Designing a minibinder against a DinB-like protein

The target is a DinB-like domain-containing protein from Flavobacteriaceae, and the sequence used here may be just one domain of it.

Target sequence: MEYTFDICLKNRHLLERFIKSHTLEELNKIPDGFNNNIIWNIGHSIATQQLLTYGLSGLTPSVSMEFINSYKKGTKPERDVTQEEVCLMHEMLFDTLKTLQRDYKAGIFKDFKEYTLSTTGGTLSKVEHGLDFNNFHEGLHLGCIIQLSKLVKD

The site combines a loop, Thr60 to Ser64, with neighboring helical surface. That surface carries the hydrophobic residues Cys87, Leu88 and Met92 and many acidic ones: Glu66, Glu84, Glu85, Glu91, Asp95 and Asp103.

Starting binder, 66 residues: SNNPIYLYYKVQLLRAKSQAEREFVLERFLDFIKEPMDEKSPAAKSLIREFLALFKQVVKEAAAAQ

Folding the sequences together gives this model.
């Protein structure tokens, strides 16, 4: 799993670059024809990793349930996030991954609920499958962020 | 408190398994407040006060469980 965690870390650094290169207004902007923004896609990447690992293992996530409920599948921005919230999410990009890797090495992910993905039809039956799918999912949302960035910088 | 900063660090505090880890979480919370917030603002002071109260309660409960 070391390579899987390395890919995730590299993606988190790419997400960090978008935080560092955009203003608060740009991060919150919902362009015409879109239902979300750059900062929502970043939060969604963090929240979905928690659900695919801790959630499907019946464990309490390492972020608040309020954060999960704000960014999980089916949500959208209901208000602008503050600069303080962006700074927190910047911290969370790396802190959640470090915690997840430590917890994985400690072997806490013992009971995993089998889950069939609505997108691919693939079945997740252990946390390693959740970790692998998470890298694909974060890549999809990085692609969304790249397109949103072009529109808000225009 | 429904403040996202408080809620995130509350989770880190409750997950900590030793007093050393709890003290490290408190240090991280206080350092975070100083960076993005004016620590003297009413909002920051309220968050600090509330988190210190939580910290003291968690330490007390951990000691009683021994």
């Amino acid at each position: 799993m070391e390579y899987t965690f390395d890919i995730c870390l590299k993606n988190r650094h790419l997400l960090e670059r978008f935080i560092k290169s955009h203003t608060l207004e740009e991060l919150n902007k919902i362009p015409d024809g879109f239902n979300n923004n750059i900062i929502w896609n970043i939060g969604h990447s963090i929240a979905t990793q928690q659900l695919l690992t801790y959630g499907l293992s019946g464990l309490t996530p390492s972020v608040s349930m309020e954060f999960i409920n704000s960014y999980k599948k089916g949500t959208k921005p209901e208000r602008d996030v503050t600069q303080e919230e962006v700074c927190l999410m910047h911290e969370m990009l790396f802190d959640t991954l470090k915690t997840l890797q430590r917890d994985y090495k400690a072997g806490i992910f013992k009971d995993f609920k089998e889950y069939t993905l609505s997108t691919t039809g693939g079945t997740l039956s252990k946390v390693e499958h959740g970790l692998d799918f998470n890298n694909f999912h974060e890549g999809l949302h990085l692609g969304c962020i790249i397109q949103l960035s072009k529109l808000v910088k225009d | 408190s429904n403040n996202p900063i408080y809620l995130y660090y509350k989770v880190q505090l409750l997950r900590a398994k030793s007093q050393a880890e709890r003290e490290f979480v408190l240090e991280r919370f206080l350092d975070f407040i100083k960076e993005p917030m004016d620590e003297k603002s009413p909002a920051a002071k309220s968050l600090i006060r509330e988190f210190l109260a939580l910290f003291k309660q968690v330490v007390k409960e951990a000691a009683a469980a021994q």

All structures and outcomes here are computer predictions, untested by experiment. Each mutant is made from and compared with the parent, meaning the best design so far.

Q: Leu7, in the binder's first helix, packs against the target's Glu66. What happens with Leu7 to Ala?

A: Predicted affinity falls, and the mutant has no reliable binding pose. Alanine is probably too short to cover the nonpolar stem of the glutamate side chain as leucine does.

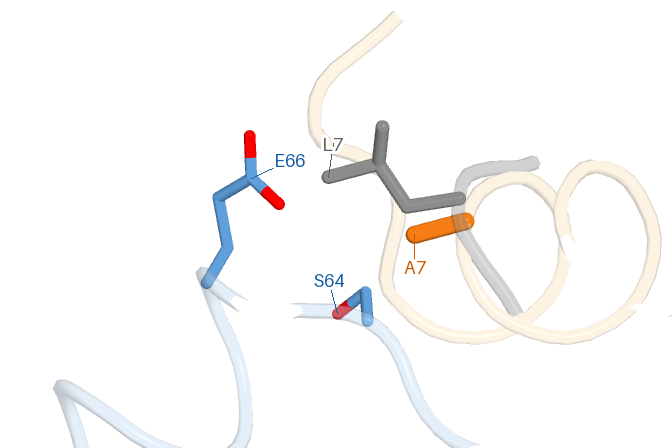
Leu7 to Ala near Ser64 and Glu66, with the old side chain gray, the new one orange and target residues blue. Only one of the repeated predictions is pictured each time, with dashes for its possible hydrogen bonds; the description keeps to bonds found in a majority of the models.

Q: Tyr9, also in the first helix, only grazes the target's Leu88 and Glu91. What does Tyr9 to Asp do?

A: The mutant is a far poorer predicted binder and cannot be placed confidently on the target. Such light contacts hardly explain the loss. The ring may support the binder's own fold, and a negative charge near Glu91 could add repulsion.

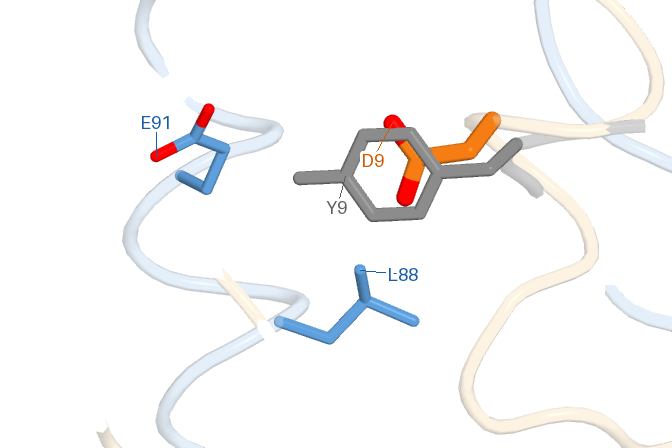
Tyr9 to Asp, with the target's Leu88 and Glu91.

Q: Arg28, in the binder's second helix, forms a salt bridge with the target's Asp95. How does Arg28 to Asn fare?

A: Predicted affinity is much lower, with no dependable pose. Asparagine is short and neutral, so it likely lacks both the reach and the charge to pair with Asp95.

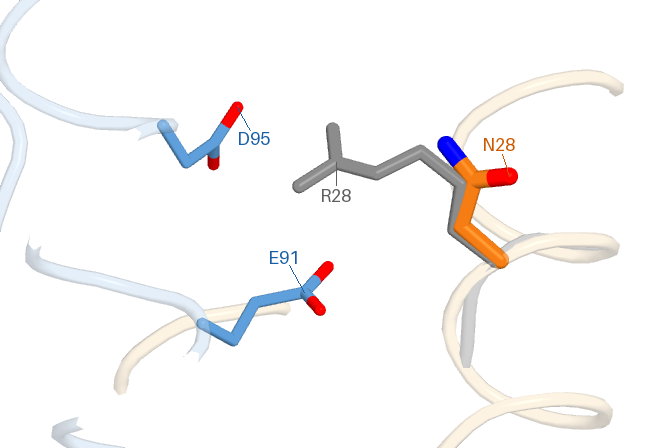
Arg28 to Asn, with the target's Glu91 and Asp95.

Q: This mutant combines Tyr9 to Leu, Arg15 to Lys, Phe32 to Arg and Met37 to Gln. Besides Tyr9's light contacts, Arg15 in the first helix hydrogen-bonds to the target's Thr60 backbone, packs on Ser62 and forms a salt bridge with Asp103. Phe32 in the second helix lies against Cys87 and Leu88, and Met37 in the following loop against Glu84. What is the result?

A: The predicted effect is strongly negative, and no convincing pose emerges. Lysine keeps the charge but may not reproduce arginine's spread of hydrogen bonds, while Arg32 would put a charge on a hydrophobic patch. No single substitution can be blamed.

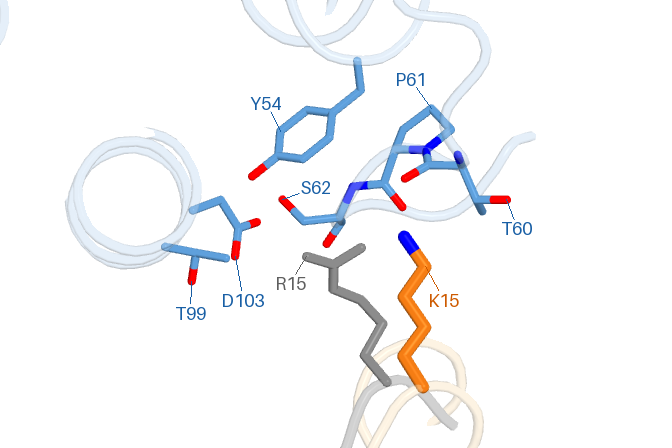
Arg15 to Lys, with target residues including Thr60, Ser62 and Asp103.

Q: Pro36, at the end of the binder's second helix, rests on the target's Cys87. What follows from Pro36 to Ser?

A: Predicted affinity falls sharply, and the binder's placement becomes uncertain. Serine may be too small to keep the contact with Cys87, or it may alter how the helix ends.

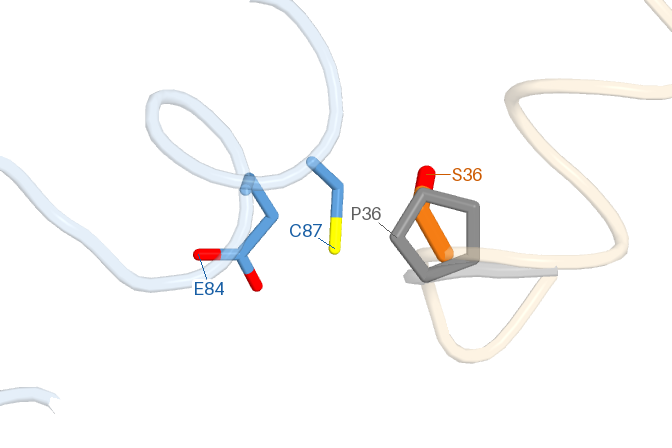
Pro36 to Ser, with the target's Glu84 and Cys87.

Q: Gln12, in the first helix, hydrogen-bonds to the target's Ser62 backbone, while Phe24, Lys34 and Glu35 in the second helix have no stable target contacts. What comes of Gln12 to Asn, Phe24 to Asp, Lys34 to Ser and Glu35 to Arg together?

A: Predicted affinity rises, and this mutant becomes the parent. Asn12 keeps the backbone hydrogen bond, Asp24 and Ser34 make no lasting contact, and Arg35 forms a salt bridge with the target's Glu91. The binder's Arg15 also gains packing on Pro61, and Phe32 on Glu91. Reversing the charge at position 35 plausibly suits this acidic surface, but its share cannot be separated from the other three substitutions.

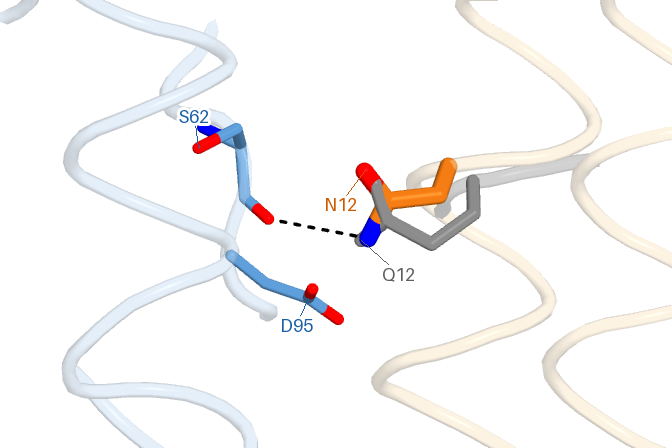
Gln12 to Asn, with the target's Ser62 and Asp95.

Q: The binder's Val11, in the first helix, sits against the target's Ser62, Val63 and Ser64. Phe32 covers Cys87, Leu88 and Glu91, Arg35 pairs with Glu91, and Met37 now just brushes Cys87. How do Val11 to Phe, Phe32 to Leu, Arg35 to Asp and Met37 to Phe fare together?

A: The combination is expected to reduce affinity greatly, and it yields no trustworthy pose. Phe11 may crowd the target loop, Leu32 offers less surface, and Asp35 would face a like charge. Any of the four could contribute.

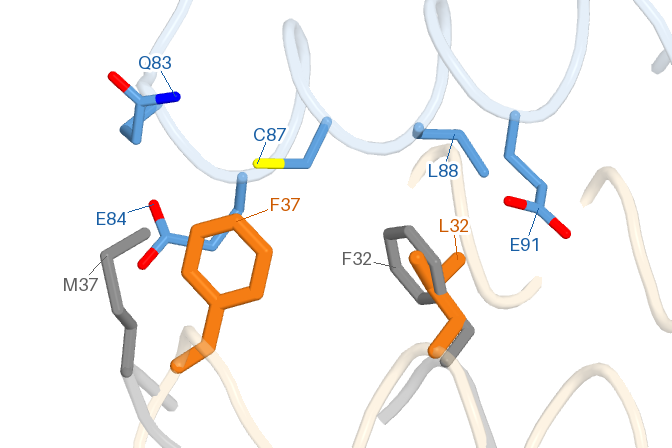
Phe32 to Leu and Met37 to Phe, with target residues including Glu84, Cys87, Leu88 and Glu91.

Q: Lys40, in the loop after the binder's second helix, has no consistent contact with the target. What does Lys40 to Arg do?

A: The mutant is a better predicted binder and takes over as the parent. Arg40 forms a salt bridge with the target's Glu84, and the binder's Ile5 and Met37 now pack on that residue too. Since the charge is unchanged, the gain probably comes from arginine's longer reach and broader hydrogen-bonding group.

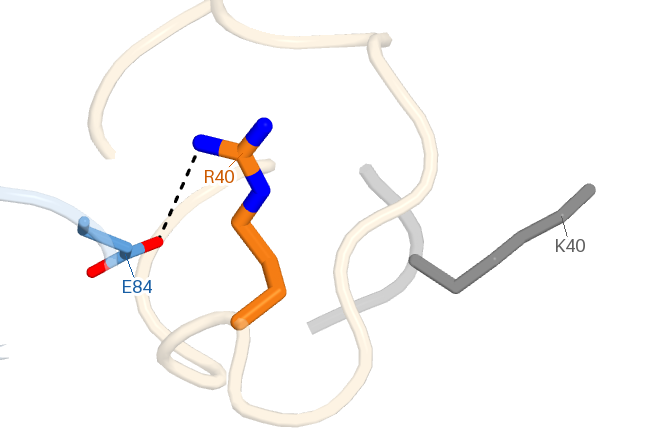
Lys40 to Arg, with the target's Glu84.

Q: With the binder's Arg40 paired to the target's Glu84, what is the effect of Arg40 to Asp?

A: Predicted affinity is far lower. Asp40 holds no target contact, the binder shifts position, and Ile5 loses its packing on Glu84. Aspartate is likely repelled by the glutamate, which fits the order seen here: arginine, then lysine, then aspartate.

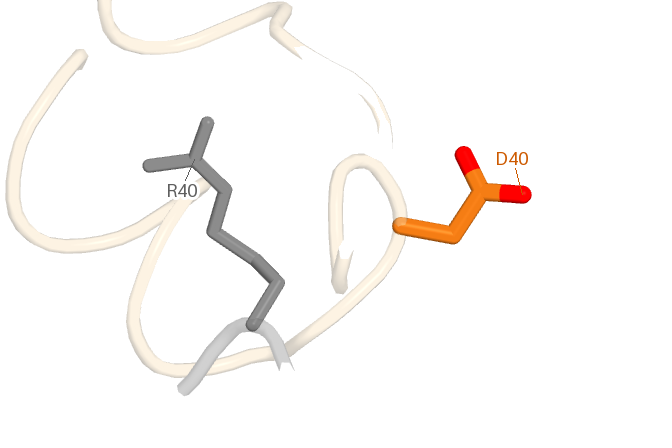
Arg40 to Asp, with no target residue near enough to show.

Q: Ala43, in the binder's third helix, makes no regular contact with the target. How does Ala43 to Met compare?

A: Predicted affinity is about the same, so the parent stays. Met43 finds no target contact either. The packing of Ile5 and Met37 on the target's Glu84 disappears, suggesting that those contacts count for little.

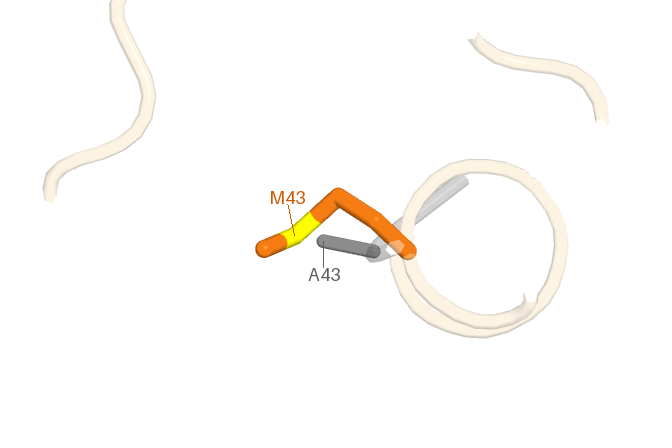
Ala43 to Met, with no target residue in close range.

Q: Ser46 is another third-helix residue without a stable target contact. What about Ser46 to Arg?

A: The predicted effect is essentially neutral, and the substitution is not kept. Arg46 gains no partner. Positive charge apparently does little where it cannot reach an acidic group.

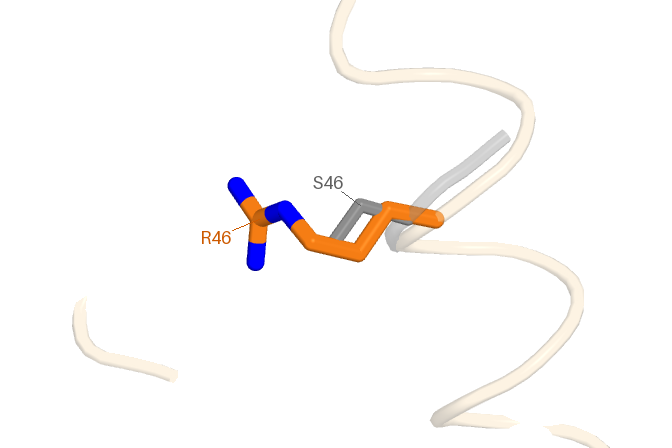
Ser46 to Arg, with no target residue nearby.

Q: In the current parent, Tyr9 only skims the target's Leu88. What happens with Tyr9 to His?

A: Predicted affinity falls steeply, although His9 touches Leu88 just as lightly. The contacts do not explain this. Together with the aspartate result, it suggests a need for tyrosine's larger, more hydrophobic ring, perhaps within the binder itself.

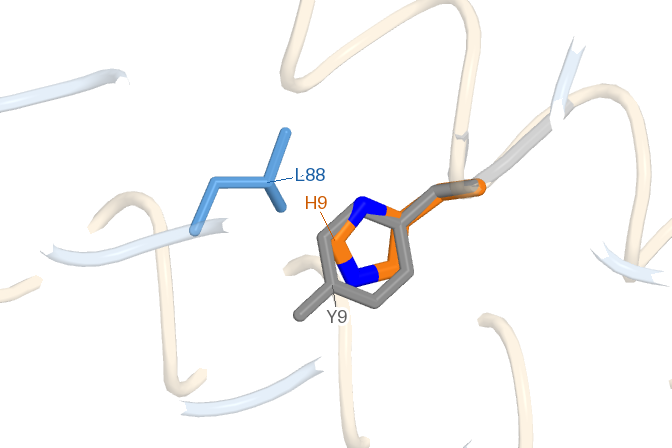
Tyr9 to His, with the target's Leu88.

Q: The binder's Leu7 packs on the target's Glu66, and Arg15 engages Thr60, Pro61, Ser62 and Asp103. Phe32 covers Cys87, Leu88 and Glu91, and Met37 touches Glu84 and Cys87. What results from Leu7 to Arg, Arg15 to Val, Phe32 to Val and Met37 to Asn?

A: This is a much poorer predicted binder, with no well-defined pose. Valine cannot supply Arg15's salt bridge or side-chain hydrogen bonds, and it is far smaller than Phe32. Those losses could outweigh any attraction between Arg7 and Glu66, though the individual effects are unknown.

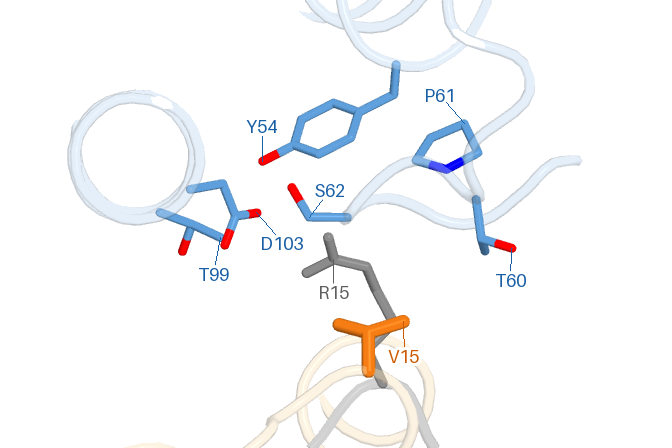
Arg15 to Val, with target residues including Thr60, Pro61, Ser62 and Asp103.

Q: Leu7 and Phe32 have those same contacts, while the binder's Asn12 bonds to the target's Ser62 backbone and Arg28 pairs with Asp95. What do Leu7 to Phe, Asn12 to Glu, Arg28 to Leu and Phe32 to Glu do together?

A: The predicted effect is heavily negative, and the model settles on no reliable pose. The mutant gives up the Asp95 salt bridge and brings two carboxylates toward an acidic surface. Both are plausible causes, but neither is isolated here.

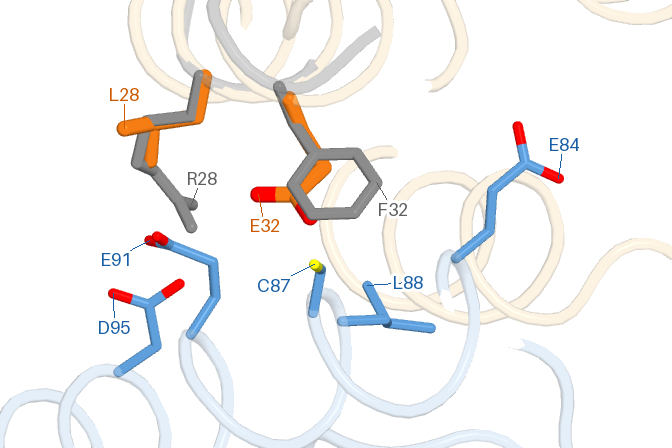
Phe32 to Glu and Arg28 to Leu, with target residues including Cys87, Leu88, Glu91 and Asp95.

Q: In this parent, Pro36 no longer holds a steady target contact. How does Pro36 to Asn fare?

A: Predicted affinity is higher, and the mutant becomes the parent. Asn36 packs on the target's Cys87, while the binder's Ile5 loses its packing on Glu84. Asparagine may reach Cys87 more easily than the smaller serine, though serine was tried in a different parent.

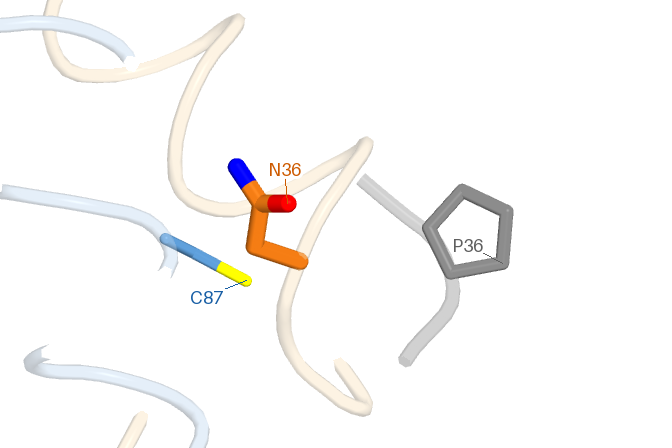
Pro36 to Asn, with the target's Cys87.

Q: Ile5, in the binder's first helix, lightly touches the target's Glu84 and Leu88. What is the effect of Ile5 to Glu?

A: The substitution is expected to reduce affinity markedly, and it leaves the pose in doubt. Lost contact alone seems too small a cause. A carboxylate here would probably sit unfavorably between the target's Glu84 and the hydrophobic Leu88.

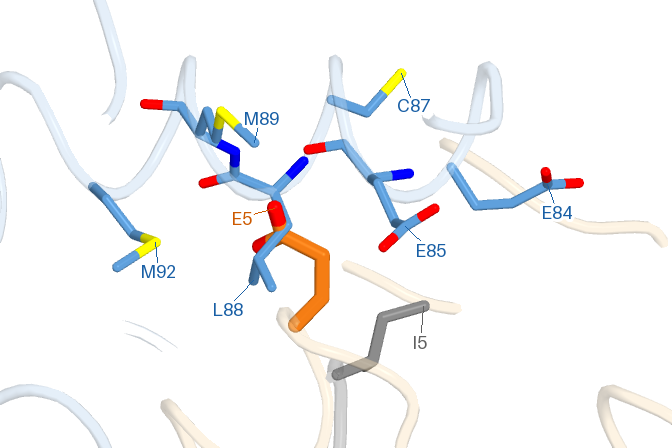
Ile5 to Glu, with target residues including Glu84, Glu85 and Leu88.

The best design is the Pro36 to Asn mutant, which also carries Gln12 to Asn, Phe24 to Asp, Lys34 to Ser, Glu35 to Arg and Lys40 to Arg. Its predicted affinity is far higher than that of the starting binder, and its interface is modelled with confidence.

Final binder: SNNPIYLYYKVNLLRAKSQAEREDVLERFLDFISRNMDERSPAAKSLIREFLALFKQVVKEAAAAQ

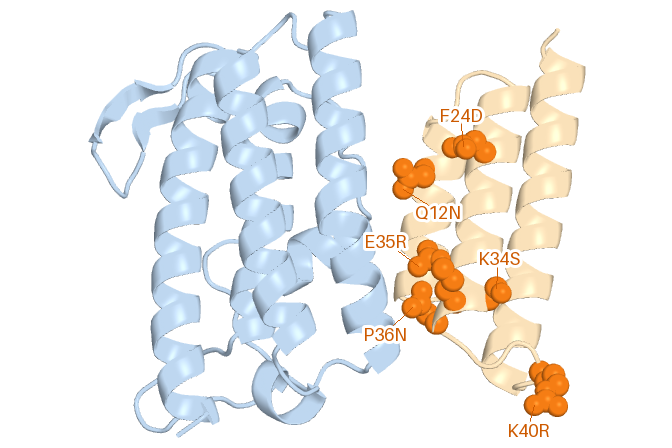
The final complex, with the target pale blue, the binder pale orange and side chains that differ from the start as orange spheres.

For this target, the predictions favor arginines placed within reach of its acidic residues: the binder's Arg15 for Asp103, Arg28 for Asp95 and Arg35 for Glu91. Arginine is also favored at position 40, although its bridge to Glu84 is not a steady feature of the final model. Alongside these, the binder packs Leu7 on Glu66, Val11 on the target loop, Phe32 on Cys87 and Leu88, and Met37 on Glu84. An amide at position 12 bonds to the Ser62 backbone, and Asn36 suits Cys87. Binder residues Pro4, on Glu85, and Tyr8, which packs on Val63, Leu88 and Met92 and hydrogen-bonds to Asp95, were never varied. Positions 11, 12, 15, 32, 35 and 37 changed only in groups, so their individual needs are less certain.

The predictions argue against acidic side chains at binder positions 5, 9 and 40, against shortening Leu7 or Arg28, and against replacing Tyr9 despite its slight contact. The substitutions tried in the third helix, away from the interface, bring no predicted gain.